# Substitutions in a minibinder against an EssD-like protein

The target was a type VII secretion system protein EssD-like domain-containing protein, possibly just one domain of it. The site lay along its β-strands, where exposed aromatic side chains sat among charged ones.

Target sequence: MAPHGEPSVPQGPKPLAVETQLPVVRTAAGKPGQWNSELNAPKPNTTYVVDNKFVYHTDSSGRVVKSEAVLDSTSGGVRNTHQQRTAGNRGGRNDRQPGDQGGHIYGTQYGGPDEDINITGMKAELNAVGTREYGKLEDIWKKAADAGTPVNVKIEFSYKGNSTRPAGYDIAYTINGQEFFRYLAN

Starting 70-residue minibinder: MPVSARDFVLEETPEGPRIALGPAARRRRAEALPDAPDFKATETFELAGRTYRVEMEHVGDTVDQKVTRL

This is the structural model for those sequences.
Amino acid sequence: MAPHGEPSVPQGPKPLAVETQLPVVRTAAGKPGQWNSELNAPKPNTTYVVDNKFVYHTDSSGRVVKSEAVLDSTSGGVRNTHQQRTAGNRGGRNDRQPGDQGGHIYGTQYGGPDEDINITGMKAELNAVGTREYGKLEDIWKKAADAGTPVNVKIEFSYKGNSTRPAGYDIAYTINGQEFFRYLAN
Amino acid sequence: MPVSARDFVLEETPEGPRIALGPAARRRRAEALPDAPDFKATETFELAGRTYRVEMEHVGDTVDQKVTRL
């Protein structure tokens, strides 16, 4: 006869504080074979806090209009450019133009989710790592975090019409108390 | 008259007020930037009693801004 008892609840980190007027869903990213289906089809007008780290705010159509995170090296991982180019569209509303890739909002080097909430249709030249691309920003952020400086990131997404493909990314980030803003047309 | 005062706002955060780009400026960038020529500019502006410097560079599909409180 085996004893029956509820295991002790592990003491986890405090819930991440978020400033929002929207209902908040706190959940975890999935993995292959165990995807979080809600993150592939996010609800409209909802704030998602994923892995107590990545925050996404949706509009009345369920599109991500704003996201925030503090990026640091504790997430671990290696940038997988093939995976980042091919991910997305498990929920069926990840609009793309010919030649687009699935661009992660927060890349795998930070533990960024692989569900559609963290992926946009992104033109291939922006998804590359070069001098002025989204991939270059992620490289800058990774280097700062690895040097012991967390990066506060806030991204706002613009759209045309009812498309789920961003027209552009308004990116604000802070490194060592210095504020940076970059706009990337998509 | 500093144009940048209309382009920036203060947002409250748990860490205090943070400078942010305003929604009208973001909309103008999304609509106009593909046709705009490259440029580089430095401006100063005041917001909520503080003086800031913005260093701005437009190259192709990107606009970089570095904002320093003076």
């Amino acid at each position: 006869m085996a004893p029956h008892g509820e295991p002790s609840v592990p003491q986890g980190p405090k819930p991440l504080a978020v400033e929002t007027q929207l209902p908040v869903v706190r959940t975890a990213a999935g993995k292959p074979g165990q995807w979080n289906s809600e993150l592939n089809a996010p609800k409209p007008n909802t704030t998602y806090v994923v892995d107590n780290k990545f925050v996404y705010h949706t509009d009345s159509s369920g599109r991500v209009v704003k996201s925030e995170a503090v990026l640091d090296s504790t997430s671990g991982g290696v940038r997988n450019t093939h995976q980042q180019r091919t991910a997305g569209n498990r929920g069926g509303r990840n609009d793309r133009q010919p030649g687009d890739q699935g661009g992660h909002i927060y890349g795998t080097q930070y533990g960024g989710p692989d569900e559609d909430i963290n992926i946009t249709g992104m033109k291939a030249e922006l998804n590359a790592v070069g001098t002025r691309e989204y991939g270059k920003l992620e490289d800058i952020w990774k280097k700062a975090a690895d040097a012991g400086t967390p990066v506060n990131v806030k991204i706002e997404f613009s759209y045309k019409g009812n498309s789920t493909r961003p027209a552009g990314y308004d990116i604000a980030y802070t490194i060592n108390g210095q504020e940076f803003f970059r706009y990337l047309a998509n | 008259m500093p144009v940048s005062a209309r382009d920036f706002v203060l947002e409250e955060t748990p860490e205090g007020p943070r400078i942010a780009l305003g929604p009208a400026a973001r909309r103008r960038r999304a609509e106009a930037l593909p046709d705009a020529p490259d440029f580089k500019a430095t401006e100063t502006f005041e917001l909520a009693g503080r003086t800031y410097r913005v260093e701005m560079e437009h190259v192709g599909d990107t606009v970089d801004q570095k904002v320093t409180r003076l």

All structures and binding outcomes here were computed, and none was measured.

Initially, the binder's fifth strand paired with the target's backbone at Glu179, Phe181 and Tyr183. Binder Phe8 rested against target Phe181, while binder Glu11, Arg26 and Arg29 formed salt bridges with target Lys154, Glu156 and Asp170, respectively. Each trial altered the best design so far, called the working design, and was compared with it.

## Trial 1: P17R, R26K, Q65M

With P17R, R26K and Q65M, predicted binding was better than at the start. In the binder's first helix, Lys26 preserved the salt bridge to target Glu156. Binder Met65 kept glutamine's backbone hydrogen bond and packing with target Phe181, perhaps offering the ring a more suitable, nonpolar neighbor. Binder position 17 had no stable contact before or after. All three were carried forward, their individual effects unresolved.

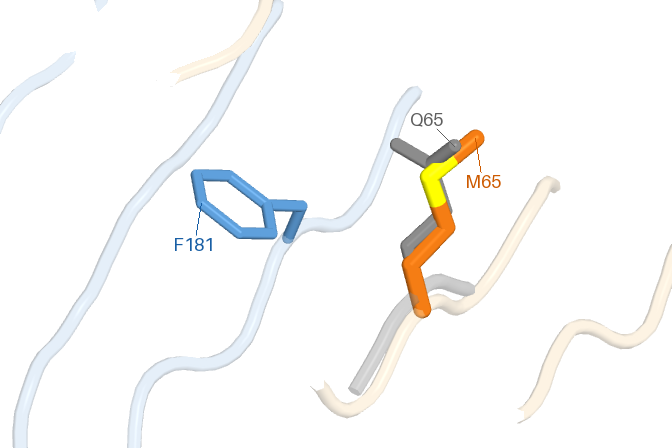
Q65M beside target Phe181, with the old side chain in gray, the new in orange and the target in blue. These views use one predicted model apiece and draw its polar contacts as dashes; the description keeps to bonds found in a majority of the models.

## Trial 2: E11V, E12K, V59A

The predicted effect of E11V, E12K and V59A was a large reduction in binding. The variant could not be placed reliably on the target. Valine could not reproduce binder Glu11's salt bridge to target Lys154, and alanine shortened binder Val59, which had touched target Arg132. Either change may have mattered.

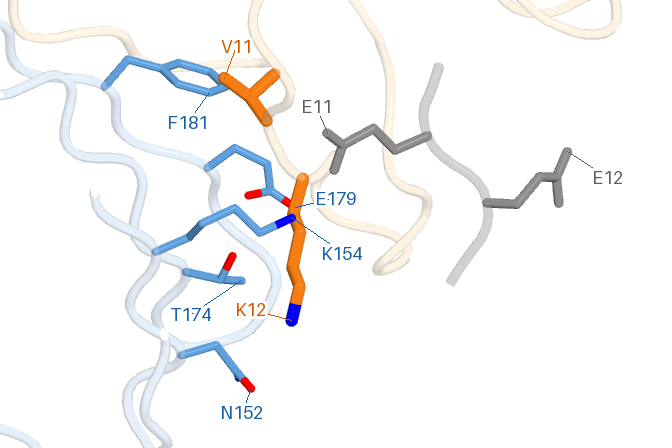
E11V and E12K overlaid on the earlier pose, with target Asn152, Lys154 and Glu179.

## Trial 3: R18Y, V59R, V63I, R69K

Judged against the working design, R18Y, V59R, V63I and R69K conferred improved predicted binding. On the binder's second strand, Arg18 had sat near the like charge of target Lys154. Tyr18 instead lay across target Asn152, Val153, Lys154 and Ala172, plausibly exchanging repulsion for packing.

The pose shifted, and binder Glu15 and Arg17 gained backbone hydrogen bonds to target Asn152 and Thr174. Binder Ile63 packed against target Tyr183 and binder Lys69 reached target Gln178, while position 59 lost its contact. The four substitutions were kept, though none was isolated as the cause.

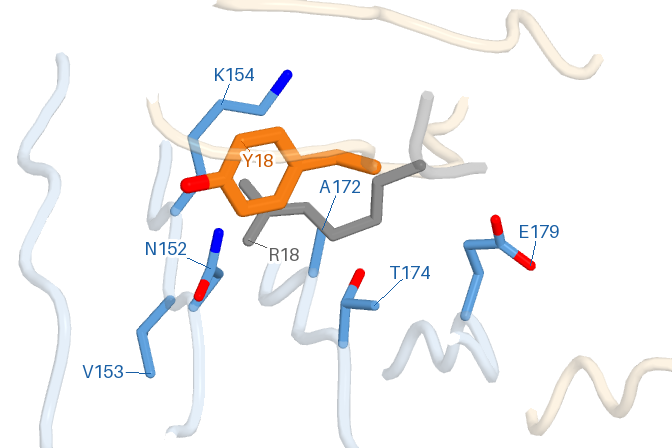
R18Y with target Asn152, Val153, Lys154 and Ala172, the old binder overlaid on the new pose.

## Trial 4: E15S, L21R, R29I

For predicted binding, E15S, L21R and R29I were very harmful. No dependable pose emerged. Possible causes were the charge replacing binder Leu21 beside target Phe181, and the removal of binder Arg29, which had both paired with target Asp170 and leaned on target Tyr183.

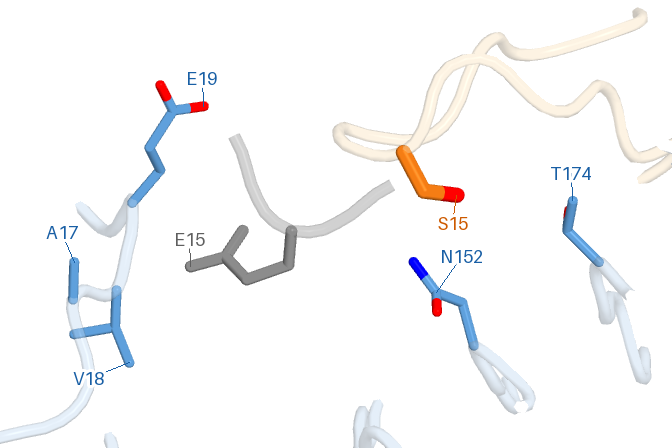
E15S overlaid on the earlier pose, near target Glu19 and Asn152.

## Trial 5: Y18V, L21Y, K26F, K66R

Modelling suggested that Y18V, L21Y, K26F and K66R severely hindered recognition of the target. The binder's placement became uncertain. Valine was probably too small to cover the patch beneath binder Tyr18, and phenylalanine lacked the charge that had linked binder Lys26 to target Glu156.

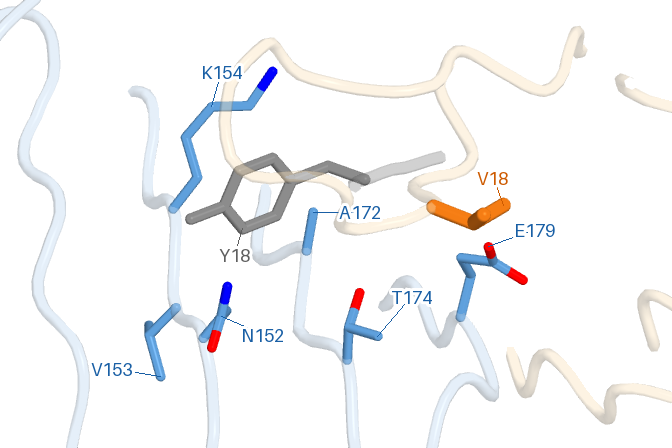
Y18V overlaid on the earlier pose, with target Asn152, Val153, Lys154 and Ala172.

## Trial 6: F8R, T13I, A20E, D64E

With F8R, T13I, A20E and D64E, predicted binding was far worse. No trustworthy pose remained to inspect. Charges replaced binder Phe8 and Ala20, both near target Phe181, and may have disturbed that hydrophobic patch. D64E retained the charge that had paired with target Arg182 but lengthened its reach.

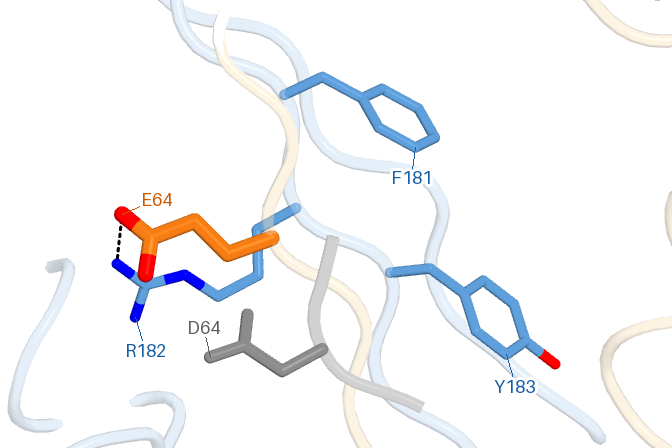
D64E with target Phe181, Arg182 and Tyr183.

## Trial 7: E11R, L33Q, Y52F, M65L

The computed effect of E11R, L33Q, Y52F and M65L was a steep reduction in binding. The new contacts could not be established. Reversing binder Glu11's charge may have repelled target Lys154, and branched leucine may have fitted target Phe181 and Tyr183 less well than flexible methionine.

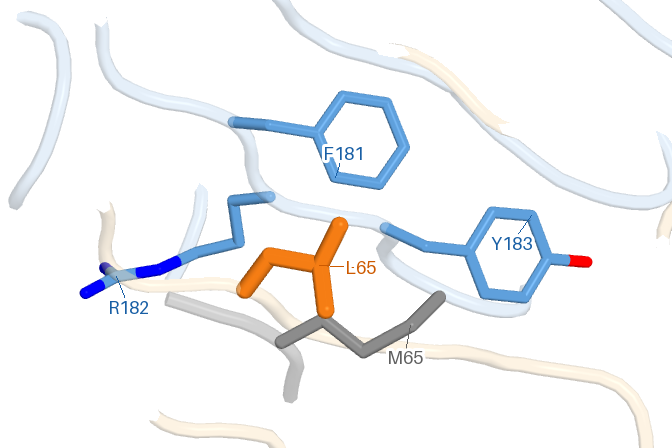
M65L overlaid on the earlier pose, beside target Phe181 and Tyr183.

## Trial 8: L33Y, Y52H, D61Y, V67R

Against the working design, L33Y, Y52H, D61Y and V67R conferred greatly diminished predicted binding. The complex had no reliable arrangement. Binder loop residue Asp61 had paired with target Lys123, and binder Val67 had rested on target Phe181. Removing a matched charge and adding one at a nonpolar contact could both have contributed.

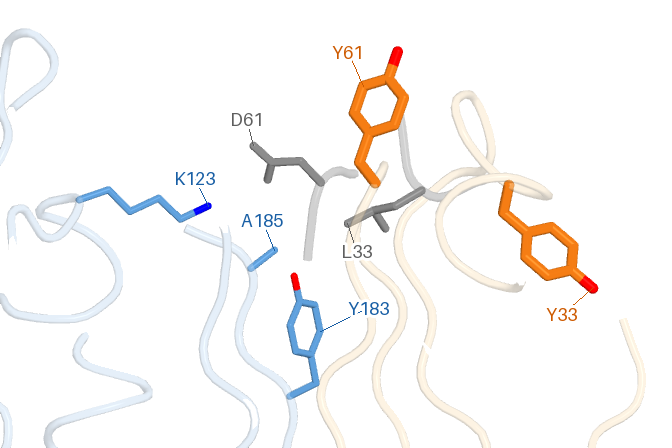
D61Y and L33Y overlaid on the earlier pose, with target Lys123, Tyr183 and Ala185.

## Trial 9: I19Y, I63F, V67Y

For modelled binding, I19Y, I63F and V67Y were strongly detrimental. Binder Ile19, Ile63 and Val67 had packed against target Glu179, Tyr183 and Phe181, respectively. The larger rings may have crowded the paired strands, although no convincing pose was available to confirm this.

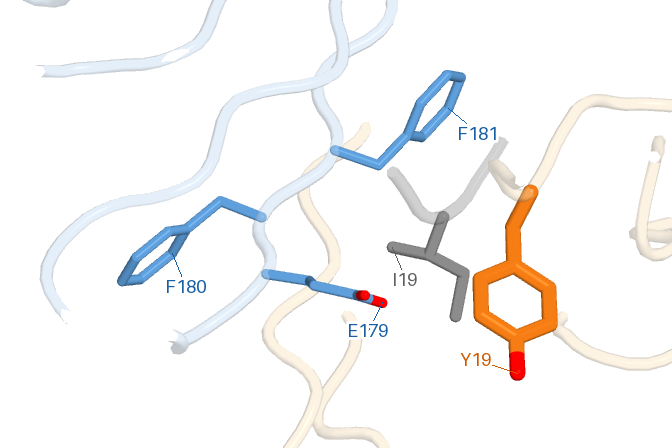
I19Y with target Glu179, Phe180 and Phe181.

## Trial 10: F8N, E11A, K66R

The model suggested that F8N, E11A and K66R greatly impaired recognition. The pose was unresolved. The binder's first strand lost both the ring that had met target Phe181 and the carboxylate that had met target Lys154, a likelier explanation than the conservative K66R.

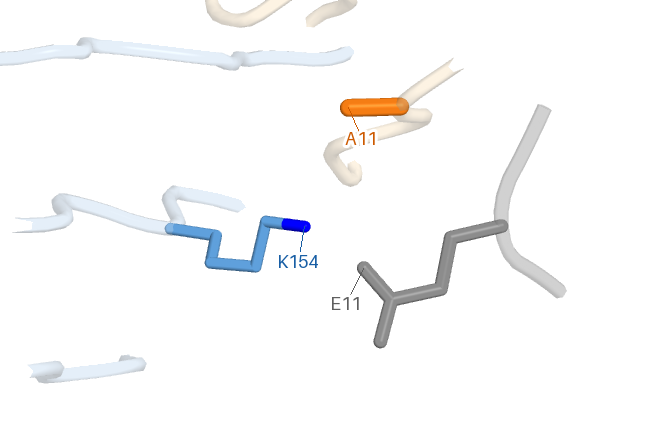
E11A overlaid on the earlier pose, beside target Lys154.

## Trial 11: E15D, R17L, D64E

With E15D, R17L and D64E, computed binding came out far worse. The binder found no dependable placement. Its Glu15 and Arg17 had made backbone hydrogen bonds to target Asn152 and Thr174, so changing them may have unsettled the loop leading into the second strand.

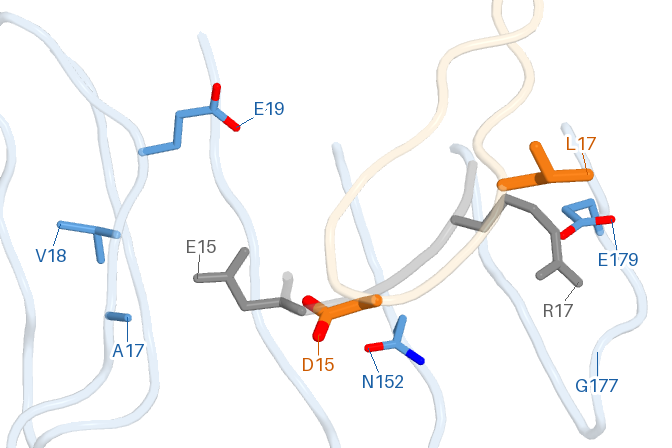
E15D and R17L with target Glu19, Asn152, Gly177 and Glu179.

## Trial 12: R17F

The predicted effect of R17F alone was a large reduction in binding. Binder Arg17 had engaged target Thr174 and Glu179, whereas Phe17 held no lasting contact. The pose shifted, and binder Glu15 and Tyr18 both lost target Asn152. New contacts at target Leu184 and Ala185 did not compensate. A long, positive side chain near the target's acidic Glu179 apparently helped seat this region.

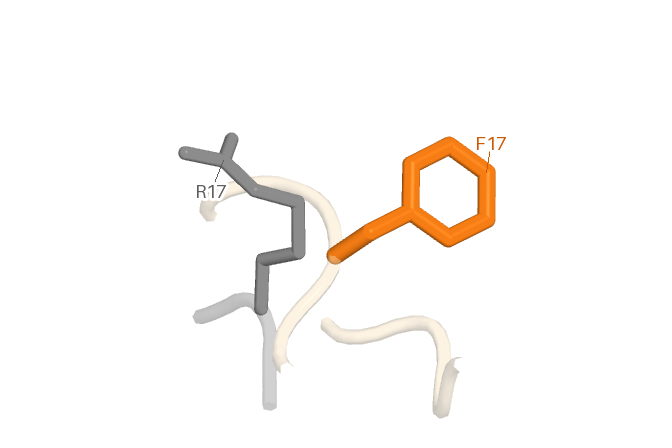
R17F, with the old binder overlaid on the new pose and no target residue near enough to draw.

## Trial 13: Y18W, R50M, Y52R, T68Y

Judged against the working design, Y18W, R50M, Y52R and T68Y conferred diminished predicted binding. Binder Trp18 covered much of tyrosine's patch, the salt bridge to target Glu179 passed from binder Arg50 to Arg52, and binder Tyr68 met target Gln178. These replacements may have limited the damage, but the pose shifted and binder Glu15, Arg17 and Lys69 lost backbone hydrogen bonds.

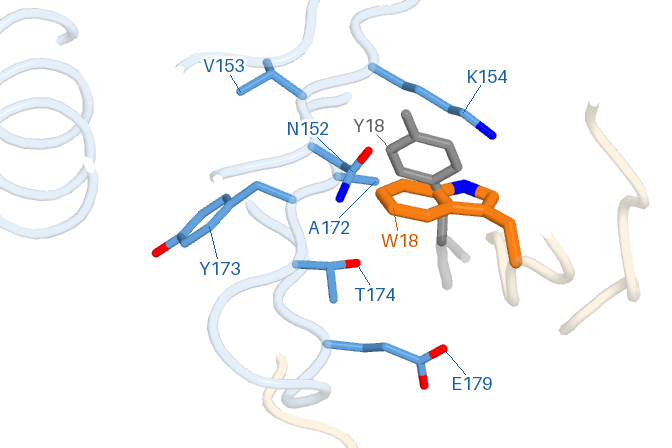
Y18W with target Asn152, Lys154, Ala172 and Tyr173.

## Trial 14: D35G

For predicted binding, D35G was highly beneficial. Neither residue at this binder loop position made a persistent target contact, so local contacts did not explain the gain. Glycine's backbone freedom may have let the binder settle differently. Elsewhere, binder Glu15 gained a hydrogen bond to target Glu19's backbone despite their like charges, and binder Ile19 reached target Phe180, while binder Asp61 lost its salt bridge. D35G joined the working design.

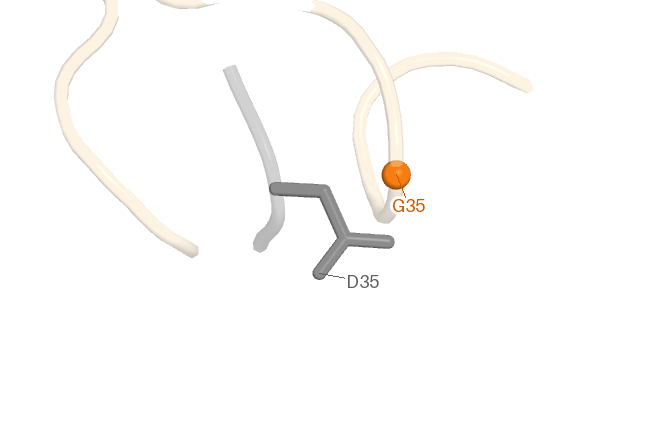
D35G, with no target residue near enough to draw.

## Trial 15: A20E

Modelling suggested that A20E strongly hindered recognition. Binder Ala20, on the second strand, had only grazed target Lys154 and Phe181. Glu20 brought a negative charge near target Glu156, and repulsion plausibly drove the accompanying shift, in which binder Glu15 lost its hydrogen bonds to target Glu19 and Asn152.

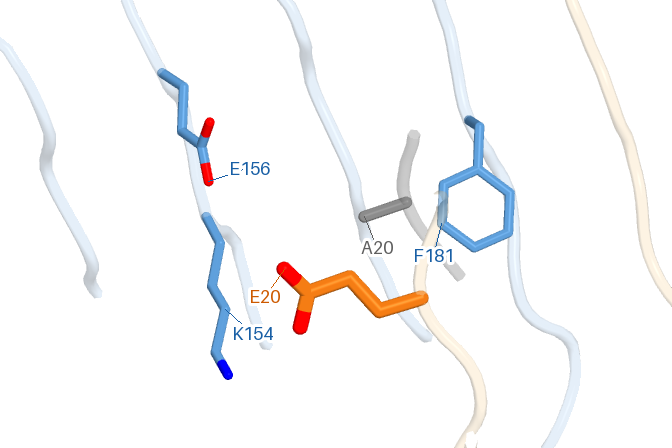
A20E with target Lys154, Glu156 and Phe181.

## Trial 16: F8Y, E11F, Y52R

With F8Y, E11F and Y52R, predicted binding was far worse. Binder Phe8's packing against target Phe181, binder Glu11's salt bridge to target Lys154 and binder Tyr52's hydrogen bond to target Glu179 all disappeared. The binder adopted a different pose, in which none of the replacements consistently touched the target.

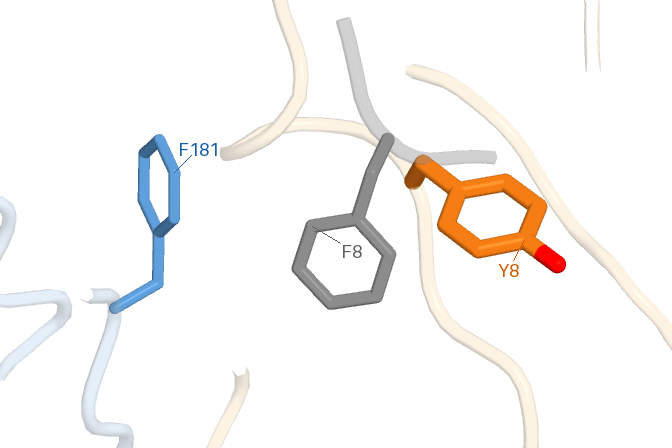
F8Y with target Phe181.

## The final design

The best design came from trial 14 and carried P17R, R18Y, R26K, D35G, V59R, V63I, Q65M and R69K. Its predicted binding was far better than the starting design's, and its interface was modelled with confidence.

Final sequence: MPVSARDFVLEETPEGRYIALGPAAKRRRAEALPGAPDFKATETFELAGRTYRVEMEHRGDTIDMKVTKL

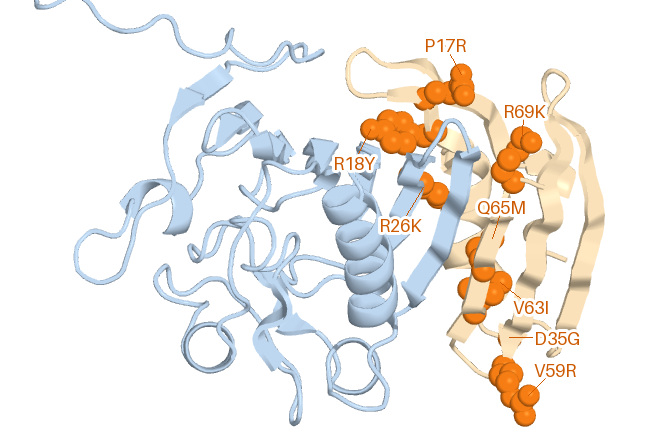
The final complex, with the target in pale blue, the binder in pale orange and the substituted side chains as orange spheres.

## What this target wants from a binder

The predictions favored strand pairing flanked by hydrophobic packing. Binder Met65, Val67 and Lys69 paired with the backbone of target Tyr183, Phe181 and Glu179, a register two residues along from the start. Binder Phe8 and Val67 covered target Phe181, while binder Ile63 and Met65 covered target Tyr183. Tyrosine at binder position 18 suited the target patch around Lys154 and Ala172, and glycine was favored at binder loop position 35.

Around this core, the predictions favored complementary charges: binder Glu11 facing target Lys154, binder Lys26 and Arg29 facing target Glu156 and Asp170, and binder Arg17 and Arg50 facing target Glu179.

The clearest things to avoid in the binder were phenylalanine at 17 and glutamate at 20, each tested alone. With less certainty, because the substitutions came in groups, the predictions also disfavored replacing its Phe8 or Glu11, and introducing charges or bulkier rings beside the target's aromatic residues.